# Designing an antibody Fv against a DUF86 domain-containing protein

The target is a DUF86 domain-containing protein from a Thermoprotei archaeon: MLKIFKDIQDALDELKAITRFSESDFLSNRTLRFSARFSVIQIVEAASDLGIAILEKDFSETAESYREVFTKLALKGVIKSETAEELEKMSSLRNMIIHRYWGVDDRKIYQRGRRICV

The starting Fv, with heavy (HC) and light (LC) chains each numbered sequentially: VH: QVQLKESGPGLVAPSQSLSITCTVSGFSFTDYDVNWVRQPPEKGLEWLGMIDDEGDTAYNSALKSRLSITKDNSKSQVFLKMNSLQTDDTARYYCAMELTLRHREYWGQGTLVTVSA VL: NIMMTQSPSSLAVSAGEKVTMSCKSSQSLLVEEYVQFGLAWYQQKPGQSPKLLIYWASNRASGVPDRFTGSGSGTDFTLTINSVQTEDLAVYYCHQFFSEPTFGGGTKLEIK

Predicted starting complex, target first:
Amino acid sequence: MLKIFKDIQDALDELKAITRFSESDFLSNRTLRFSARFSVIQIVEAASDLGIAILEKDFSETAESYREVFTKLALKGVIKSETAEELEKMSSLRNMIIHRYWGVDDRKIYQRGRRICV
Amino acid sequence: QVQLKESGPGLVAPSQSLSITCTVSGFSFTDYDVNWVRQPPEKGLEWLGMIDDEGDTAYNSALKSRLSITKDNSKSQVFLKMNSLQTDDTARYYCAMELTLRHREYWGQGTLVTVSA
Amino acid sequence: NIMMTQSPSSLAVSAGEKVTMSCKSSQSLLVEEYVQFGLAWYQQKPGQSPKLLIYWASNRASGVPDRFTGSGSGTDFTLTINSVQTEDLAVYYCHQFFSEPTFGGGTKLEIK
């Protein structure tokens, strides 16, 4: 549990730092693109692990997809609806990185990462 | 229970178009990716393309000019269209859905499409 | 496109025996951001649709018995069945999703 919170916070901090660069600087820098992809994976996986634990322990519920985890957390009042929507969009980014590696759209990652930091 | 079922024409004449519908049931969320895969008789598997949860598509580069994948989330349906069929397009066509949280994939039974004069 | 070469093309064993089969890719499948290989194994029993067995080279999919083990790295991957059961009669396909997805030609497993 303590490690999960630290991993989420570290990934959020990294994503904040990356999105302070301009979009053109981000897209031209391989290290920034790799770091943003890694941060998205960390945020989604750590947040979903925590959310599954809360749903199972506190509500006796399960979920079959990352989006279902975050939607149910919002319905149970654990997170705000706005937070769930952002995590669901990040889940789509995580799935793109993991399952369509050859077609990763780094512009989409930057734009969504920037919204979270606002 | 999540289930996928393909529905297609069975027999198609050369140079015609193929349309196959994949219907997803038993899952109320629309946050899944769908891949299309075909298998010629007595042969291996060939990936055709995919559509993600947000409607973005990717296609097998050798077939891209002939393929179109679309979906209708309100009906939980995904559509494959393939133009300019030839006899070597004869295959069983599958749709497959991935739910990565539980490391599960769901495949339809596939629908046989025969391209014959 | 990444070529996936499987060997042997077929084999026959007795129930209870250990089976290994090979899958080689024409280039590395390492997804650096995730430190995992974009390699999966599928089982296709006669008359059935493919079923995911192993993802990320070594992780068993949900509901897959622990007699199935995936291993390997880089370009060389192995599927092992530690004690073959009669229901394991199938063709086994490796599949890469590091680049535009491709499948190996399959290894047919028969039970004597």
């Amino acid at each position: 549990m303590l490690k999960i919170f630290k991993d989420i916070q570290d990934a959020l901090d990294e994503l904040k730092a990356i999105t302070r660069f301009s979009e053109s600087d981000f897209l031209s820098n391989r290290t920034l693109r790799f770091s943003a992809r890694f941060s998205v994976i960390q945020i989604v996986e750590a947040a979903s692990d925590l959310g599954i634990a809360i749903l199972e322990k506190d509500f006796s519920e399960t979920a079959e997809s990352y989006r279902e985890v975050f939607t149910k957390l919002a319905l149970k009042g654990v997170i705000k609806s706005e937070t769930a929507e952002e995590l669901e969009k990040m889940s789509s980014l995580r799935n793109m990185i993991i399952h369509r590696y050859w077609g990763v759209d780094d512009r989409k990652i930057y734009q969504r990462g920037r919204r979270i930091c606002v | 229970q999540v289930q996928l079922k393909e529905s297609g024409p069975g027999l198609v004449a050369p140079s015609q178009s193929l349309s196959i519908t994949c219907t997803v049931s038993g899952f109320s969320f629309t946050d899944y990716d769908v891949n299309w895969v075909r298998q010629p008789p007595e042969k291996g598997l060939e990936w055709l393309g995919m559509i993600d949860d947000e409607g973005d598509t990717a296609y097998n580069s050798a077939l891209k000019s002939r393929l179109s994948i679309t979906k209708d989330n309100s009906k939980s349906q995904v559509f494959l269209k393939m133009n300019s069929l030839q006899t070597d397009d004869t295959a069983r066509y599958y749709c497959a859905m991935e739910l990565t949280l539980r490391h599960r994939e769901y495949w339809g039974q596939g629908t046989l499409v025969t391209v014959s004069a | 496109n990444i070529m996936m070469t499987q060997s042997p093309s077929s084999l026959a064993v007795s129930a209870g025996e250990k089976v290994t089969m090979s899958c080689k890719s024409s280039q590395s499948l390492l997804v650096e951001e995730y430190v995992q290989f974009g390699l999966a194994w599928y089982q296709q029993k006669p008359g059935q649709s493919p079923k995911l067995l192993i993802y990320w080279a070594s992780n068993r999919a949900s509901g897959v018995p622990d007699r199935f083990t995936g291993s390997g790295s880089g370009t060389d991957f192995t599927l092992t069945i530690n004690s073959v059961q009669t229901e394991d009669l199938a063709v086994y396909y490796c599949h890469q999703f590091f680049s535009e997805p491709t499948f190996g030609g399959g290894t047919k497993l028969e039970i004597k």

Every structure and outcome here reflects how a computational model sees the interface, rather than a laboratory measurement.

## HC D31L/L99P/R104G and LC F97Y

What happens when CDR-H1, H3 and L3 change together?

Prediction: Binding is expected to be much weaker. Originally, HC Asp31 hydrogen-bonds to target Ser65 and the Arg67 backbone, while HC Arg104 pairs with target Glu64. Removing those polar side chains may contribute, but the variant cannot be placed reliably enough to tell.

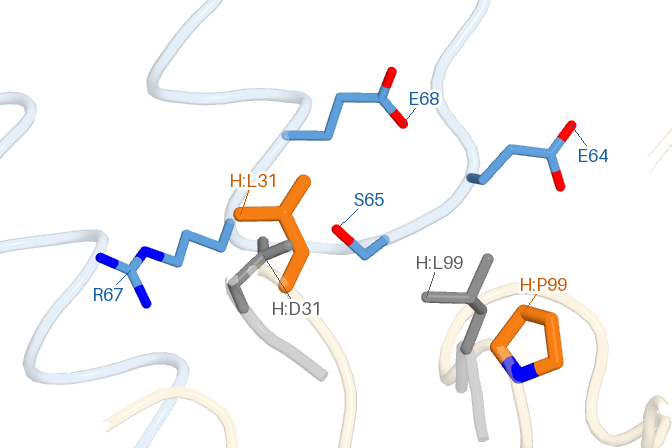
HC D31L/L99P near target Glu64, Ser65 and Arg67, with old side chains gray, new ones orange and target residues blue. Each close-up shows one of several predicted models, with close polar atoms joined by dashes; the text counts only contacts that most of the models share.

## LC E33L

How does leucine compare with glutamate in CDR-L1?

Prediction: Modelled affinity falls. LC Glu33 forms a salt bridge with target Arg37 and a hydrogen bond with Tyr101. Leucine rests against target Arg37 and Phe38 but can make neither bond, suggesting that packing alone is a poor substitute.

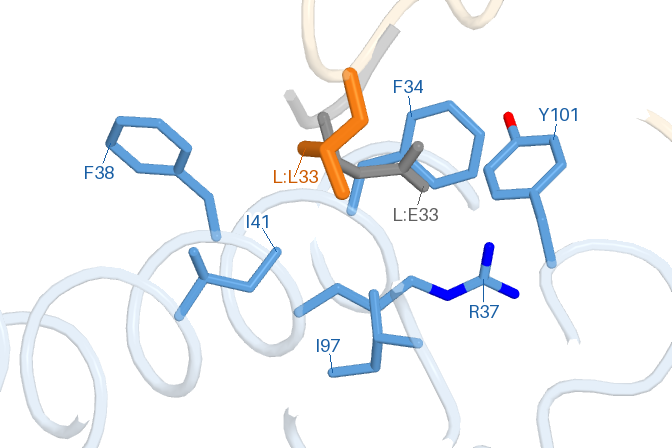
LC E33L beside target Arg37, Phe38 and Tyr101.

## HC D31W/T100N/L101T and LC V31S

What about a larger residue in CDR-H1 and polar replacements in H3 and L1?

Prediction: Computed affinity decreases sharply. Among the residues replaced, HC Leu101 nestles against target Ile52 and Tyr66, and HC Thr100 hydrogen-bonds to target Arg94 and Asn95. No dependable arrangement emerges for the variant, so the cause stays open.

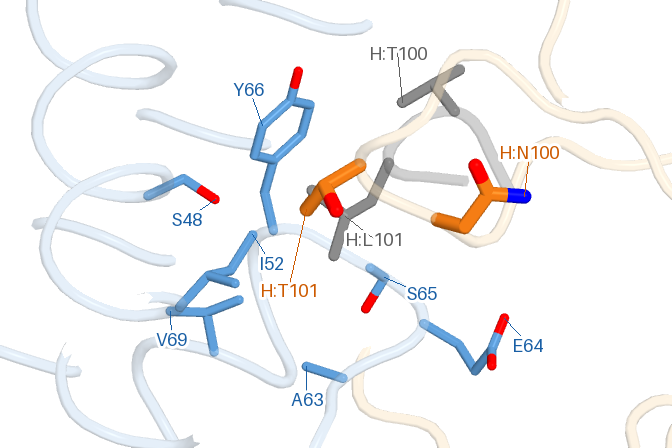
HC T100N/L101T near target Ile52, Ser65 and Tyr66.

## HC Y32H and LC F97W

What do different rings in CDR-H1 and L3 do?

Prediction: This variant is predicted to bind better and becomes the baseline. HC His32 meets target Ser65, where tyrosine had no stable contact. LC Phe97 only grazed the target, whereas tryptophan, with its ring NH, hydrogen-bonds to the target's Ile98 backbone and lies against His99. Either replacement could be responsible.

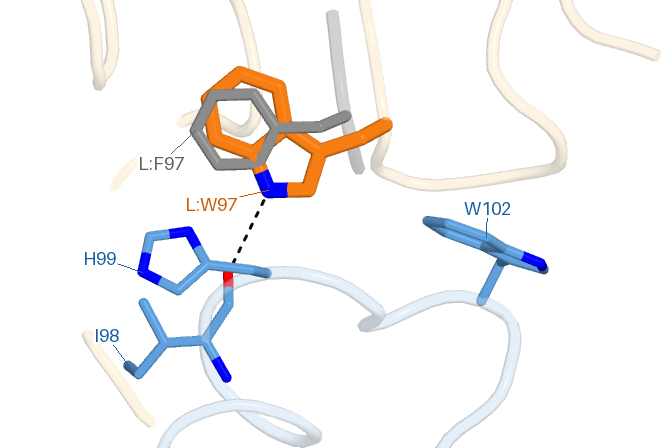
LC F97W beside target Ile98, His99 and Trp102.

## HC L101K and LC E33P

How do lysine in CDR-H3 and proline in L1 fare?

Prediction: The pair is expected to hurt badly. HC Lys101 loses leucine's contact with target Ile52, and LC Pro33 gives up the bonds to target Arg37 and Tyr101. Both the hydrophobic and the polar losses may matter.

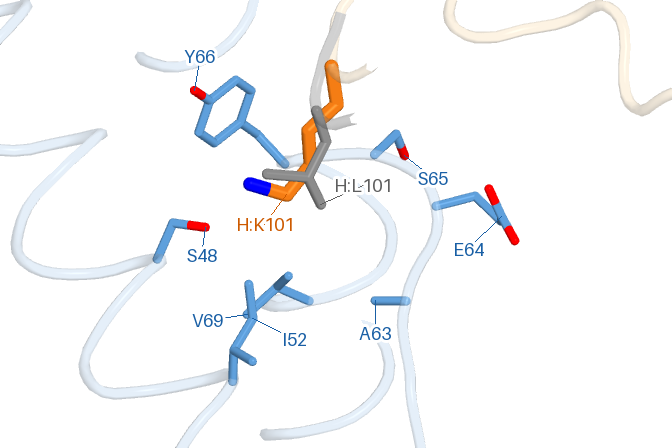
HC L101K near target Ile52, Glu64 and Tyr66.

## HC T100I and LC E33L

What if polar positions in CDR-H3 and L1 turn hydrophobic?

Prediction: Modelled binding is far weaker. HC Ile100 keeps threonine's contact with target His99 and adds Tyr66. However, LC Leu33 again forfeits glutamate's bonds, and HC Arg102 loses its hydrogen bond to the target's Ala63 backbone, plausibly outweighing the added packing.

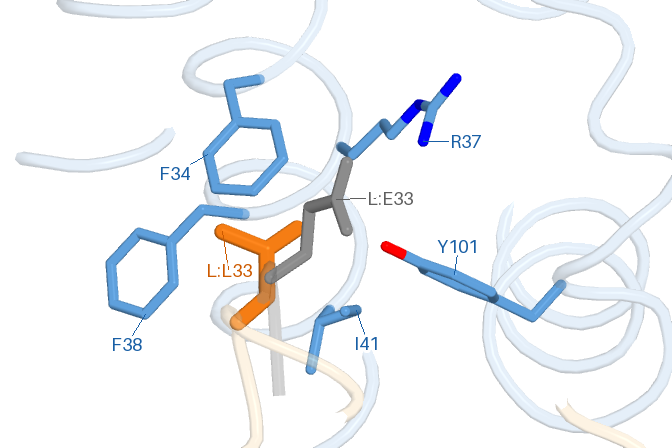
LC E33L beside target Phe34, Arg37 and Tyr101.

## HC D52S and LC F98I

What follows from smaller side chains in CDR-H2 and L3?

Prediction: Expected affinity decreases. HC Ser52 cannot reproduce aspartate's salt bridge with target Arg100, and neighboring HC Asp53 loses its own with target Arg67. LC Ile98 touches target Tyr101 as phenylalanine did, so lost charge pairing is the likelier cause, though it is not isolated.

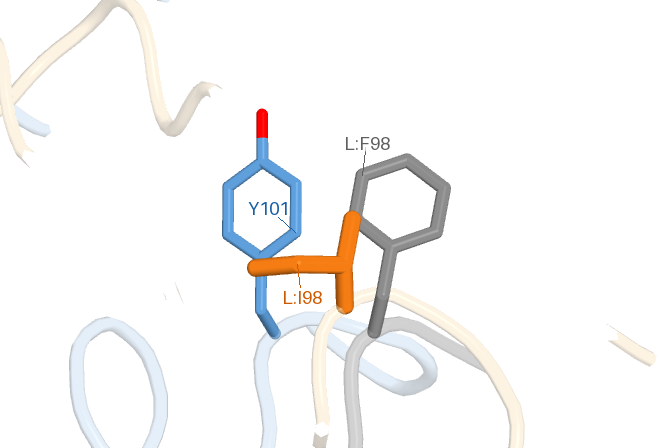
LC F98I beside target Tyr101.

## HC E98Y

Does tyrosine at the base of CDR-H3 make a difference?

Prediction: Computed affinity rises, and the replacement joins the baseline. Glutamate scarcely reached target His99, while tyrosine's broad ring settles against it. HC Asp33 and HC Asp53 also gain hydrogen bonds to target Asn95, so some of the benefit may be indirect.

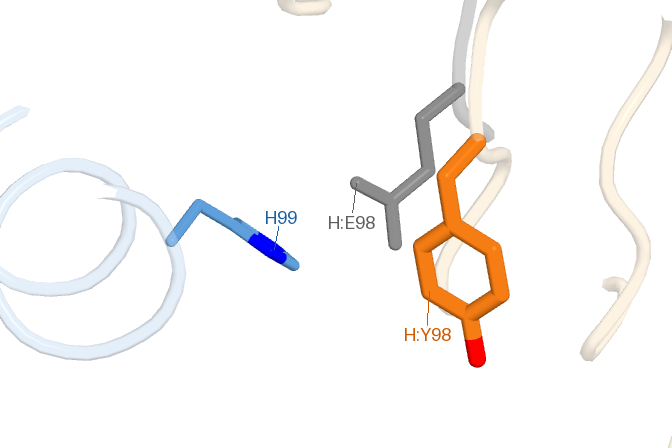
HC E98Y beside target His99.

## HC D33E/H103W and LC V31F/Y34K

What comes of reshaping CDR-H1, H3 and L1 at once?

Prediction: Modelled binding is stronger, and all four replacements carry forward. HC Trp103 covers target Ile98 and His99, where histidine had no lasting contact. LC Phe31 keeps valine's contact with target Tyr101 and adds Ile98, while LC Lys34 turns tyrosine's hydrogen bond with target Glu45 into a salt bridge. Together these gains appear to outweigh the losses, which include HC Asp33's bond to target Asn95 and HC Tyr98's contact with target His99.

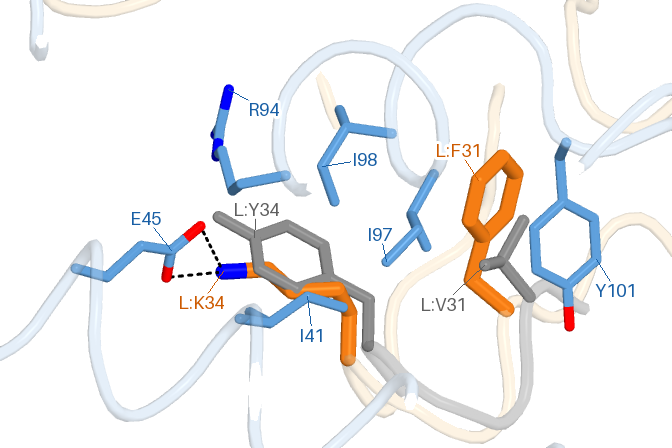
LC V31F/Y34K near target Glu45, Ile98 and Tyr101.

## HC W103V

How does valine compare with the new CDR-H3 tryptophan?

Prediction: The variant is predicted to bind worse. Valine loses the contacts with target Ile98 and His99, and HC Thr100's hydrogen bonds to target Arg94 and His99 disappear. This single replacement suggests that tryptophan's reach matters.

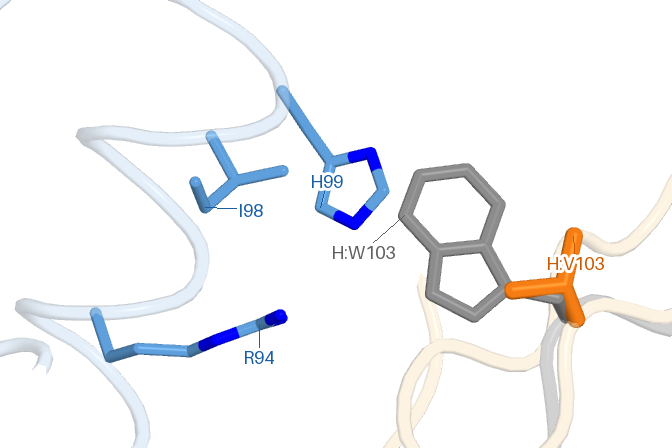
HC W103V near target Arg94, Ile98 and His99.

## HC L101R and LC K34N

What if CDR-H3 gains a positive charge while L1 gives one up?

Prediction: Expected affinity falls. HC Arg101 retains much of leucine's packing and hydrogen-bonds to the target's Ala63 backbone. Short, neutral LC Asn34 loses the salt bridge to target Glu45 and the contact with Ile41, a plausible source of the decline.

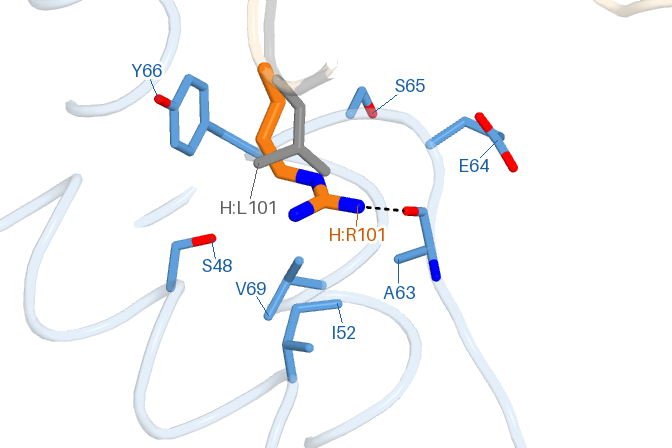
HC L101R near target Ile52, Ala63 and Tyr66.

## HC D31T

What does threonine do in place of this CDR-H1 aspartate?

Prediction: Computed affinity falls steeply. Threonine still hydrogen-bonds to target Ser65 and touches Arg67, so local contacts hardly explain the size of the drop. Elsewhere, HC Asp56 loses its salt bridge with target Arg100, and LC Lys34 approaches the like-charged target Arg94.

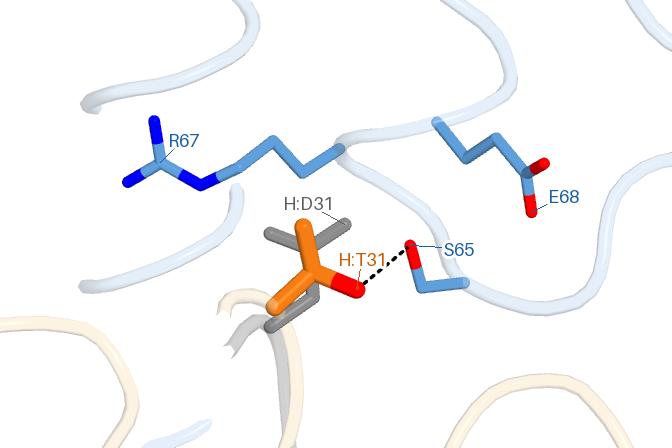
HC D31T beside target Ser65, Arg67 and Glu68.

## HC T100Y/L101N

How does CDR-H3 respond to adjacent tyrosine and asparagine?

Prediction: These replacements are expected to hurt. HC Tyr100 keeps threonine's packing but not its hydrogen bonds to target Arg94 and His99. HC Asn101 bonds to the target's Ser65 backbone but leaves Ile52, which probably prefers a nonpolar neighbor.

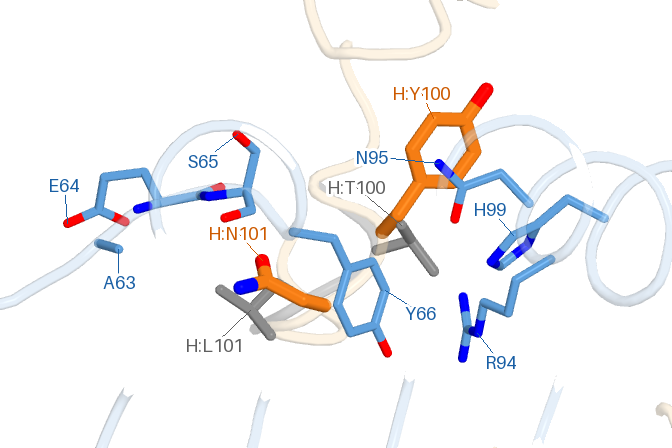
HC T100Y/L101N near target Ser65, Tyr66, Arg94 and His99.

## HC D52Y/R102Y

What if tyrosines replace charges in CDR-H2 and H3?

Prediction: Modelled affinity decreases. HC Tyr102 preserves arginine's bond to the target's Ala63 backbone and adds packing. HC Tyr52 leans on target Arg100 without aspartate's salt bridge, although HC Glu33 gains one. HC Asp53 also loses its bonds to target Arg67 and Ser92, hinting at a disturbed H2 loop.

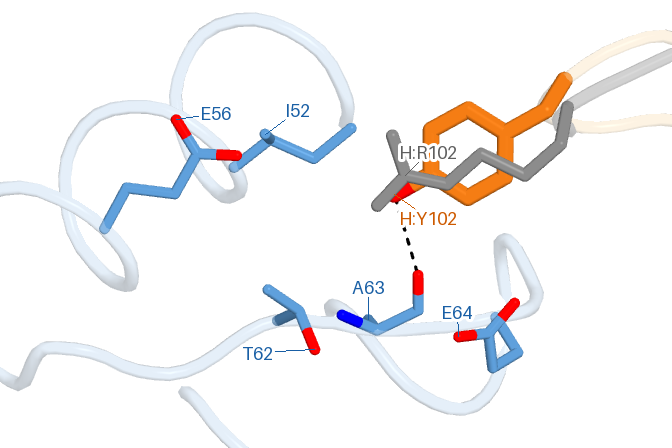
HC R102Y near target Glu56, Ala63 and Glu64.

## HC F27Y/H32D

How do an extra hydroxyl and another acid affect CDR-H1?

Prediction: Weaker binding is expected. HC Tyr27 contacts target Glu64 just as phenylalanine did, but HC Asp32 largely loses histidine's contact with target Ser65. A negative charge near target Glu64 may also be unfavorable.

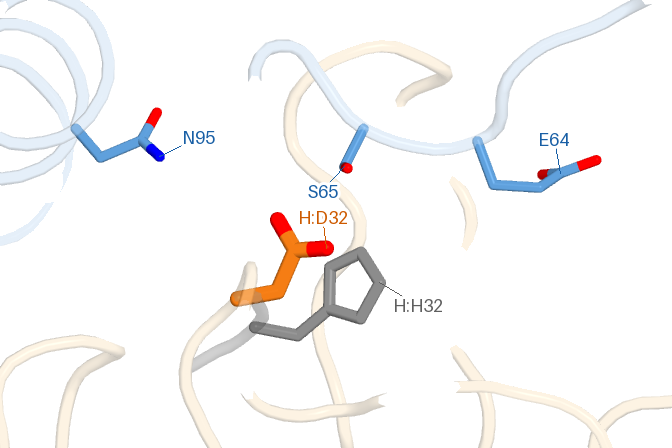
HC H32D near target Glu64, Ser65 and Asn95.

## HC E54D and LC F31W

What about a shorter acid in CDR-H2 and a larger ring in L1?

Prediction: This variant is predicted to bind far worse. HC Asp54 keeps the salt bridges to target Arg67, Lys108 and Arg112 but packs less closely against Ser92. LC Trp31 adds target Ile97, while LC Lys34 slips off target Ile41. These modest shifts do not readily explain so large an effect.

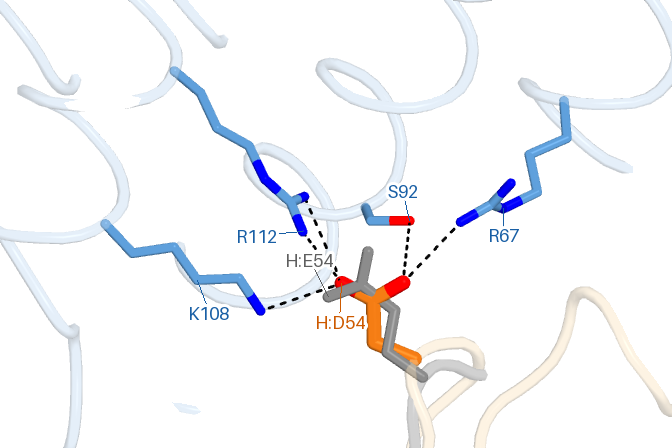
HC E54D among target Arg67, Ser92, Lys108 and Arg112.

## HC V34I/A58E/T100D and LC E33L

What results from changing every HC loop along with CDR-L1?

Prediction: Computed binding is weaker. HC position 34 stays clear of the target, and HC Glu58 touches target Arg100 as alanine did. HC Asp100 trades threonine's hydrogen bonds for others to target Asn95 and the Tyr66 backbone. LC Leu33 gains hydrophobic contacts but again lacks the bonds to target Arg37 and Tyr101, a likely cost.

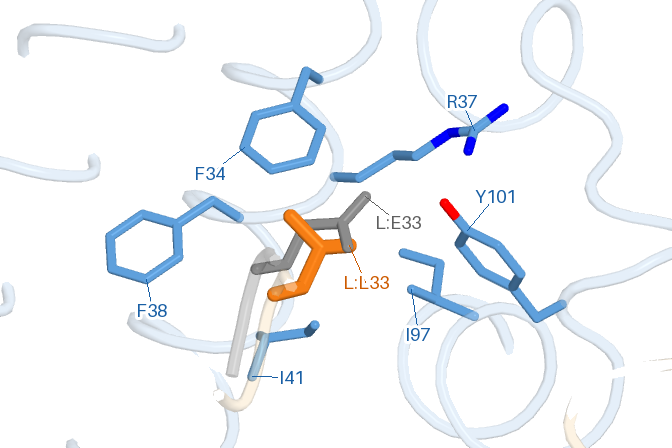
LC E33L among target Phe34, Arg37, Phe38 and Ile41.

## The resulting design

The best design carries HC Y32H/D33E/E98Y/H103W and LC V31F/Y34K/F97W. It is predicted to bind far better than the starting Fv, with a confidently modelled interface.

Its sequence: VH: QVQLKESGPGLVAPSQSLSITCTVSGFSFTDHEVNWVRQPPEKGLEWLGMIDDEGDTAYNSALKSRLSITKDNSKSQVFLKMNSLQTDDTARYYCAMYLTLRWREYWGQGTLVTVSA VL: NIMMTQSPSSLAVSAGEKVTMSCKSSQSLLFEEKVQFGLAWYQQKPGQSPKLLIYWASNRASGVPDRFTGSGSGTDFTLTINSVQTEDLAVYYCHQWFSEPTFGGGTKLEIK

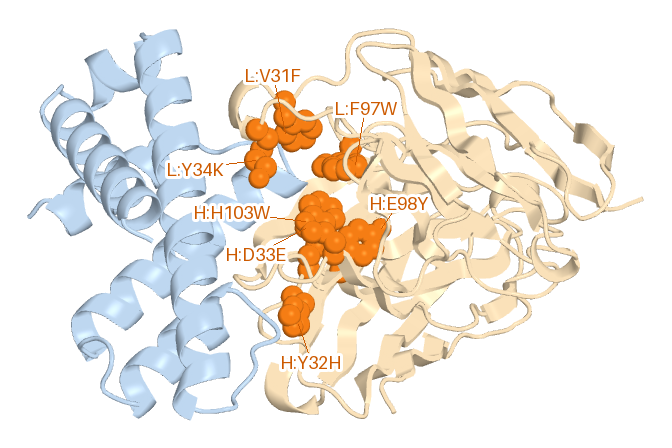
The whole final complex, with the target pale blue, the binder pale orange and side chains that differ from the start as orange spheres.

## What this target wants

The predictions favor complementary charges. HC Asp52, Asp53, Glu54 and Asp56 face the target's basic Arg67, Arg100, Lys108 and Arg112. LC Glu33 pairs with target Arg37, and LC Lys34 with target Glu45.

They also favor aromatic side chains around target Ile98, His99 and Tyr101. Single replacements support HC Trp103 and HC Tyr98, although the latter's contact does not persist. LC Phe31 and LC Trp97 are supported only in combinations. Keep HC Leu101 against target Ile52 and Tyr66, with hydrogen-bonding HC Thr100 beside it, bearing in mind that neither is varied alone.

The predictions argue against trading LC Glu33's polar bonds for hydrophobic packing, or shrinking HC Trp103 to valine. Even mild-looking changes deserve caution: HC D31T, and HC E54D with LC F31W, preserve most contacts yet sharply lower predicted affinity.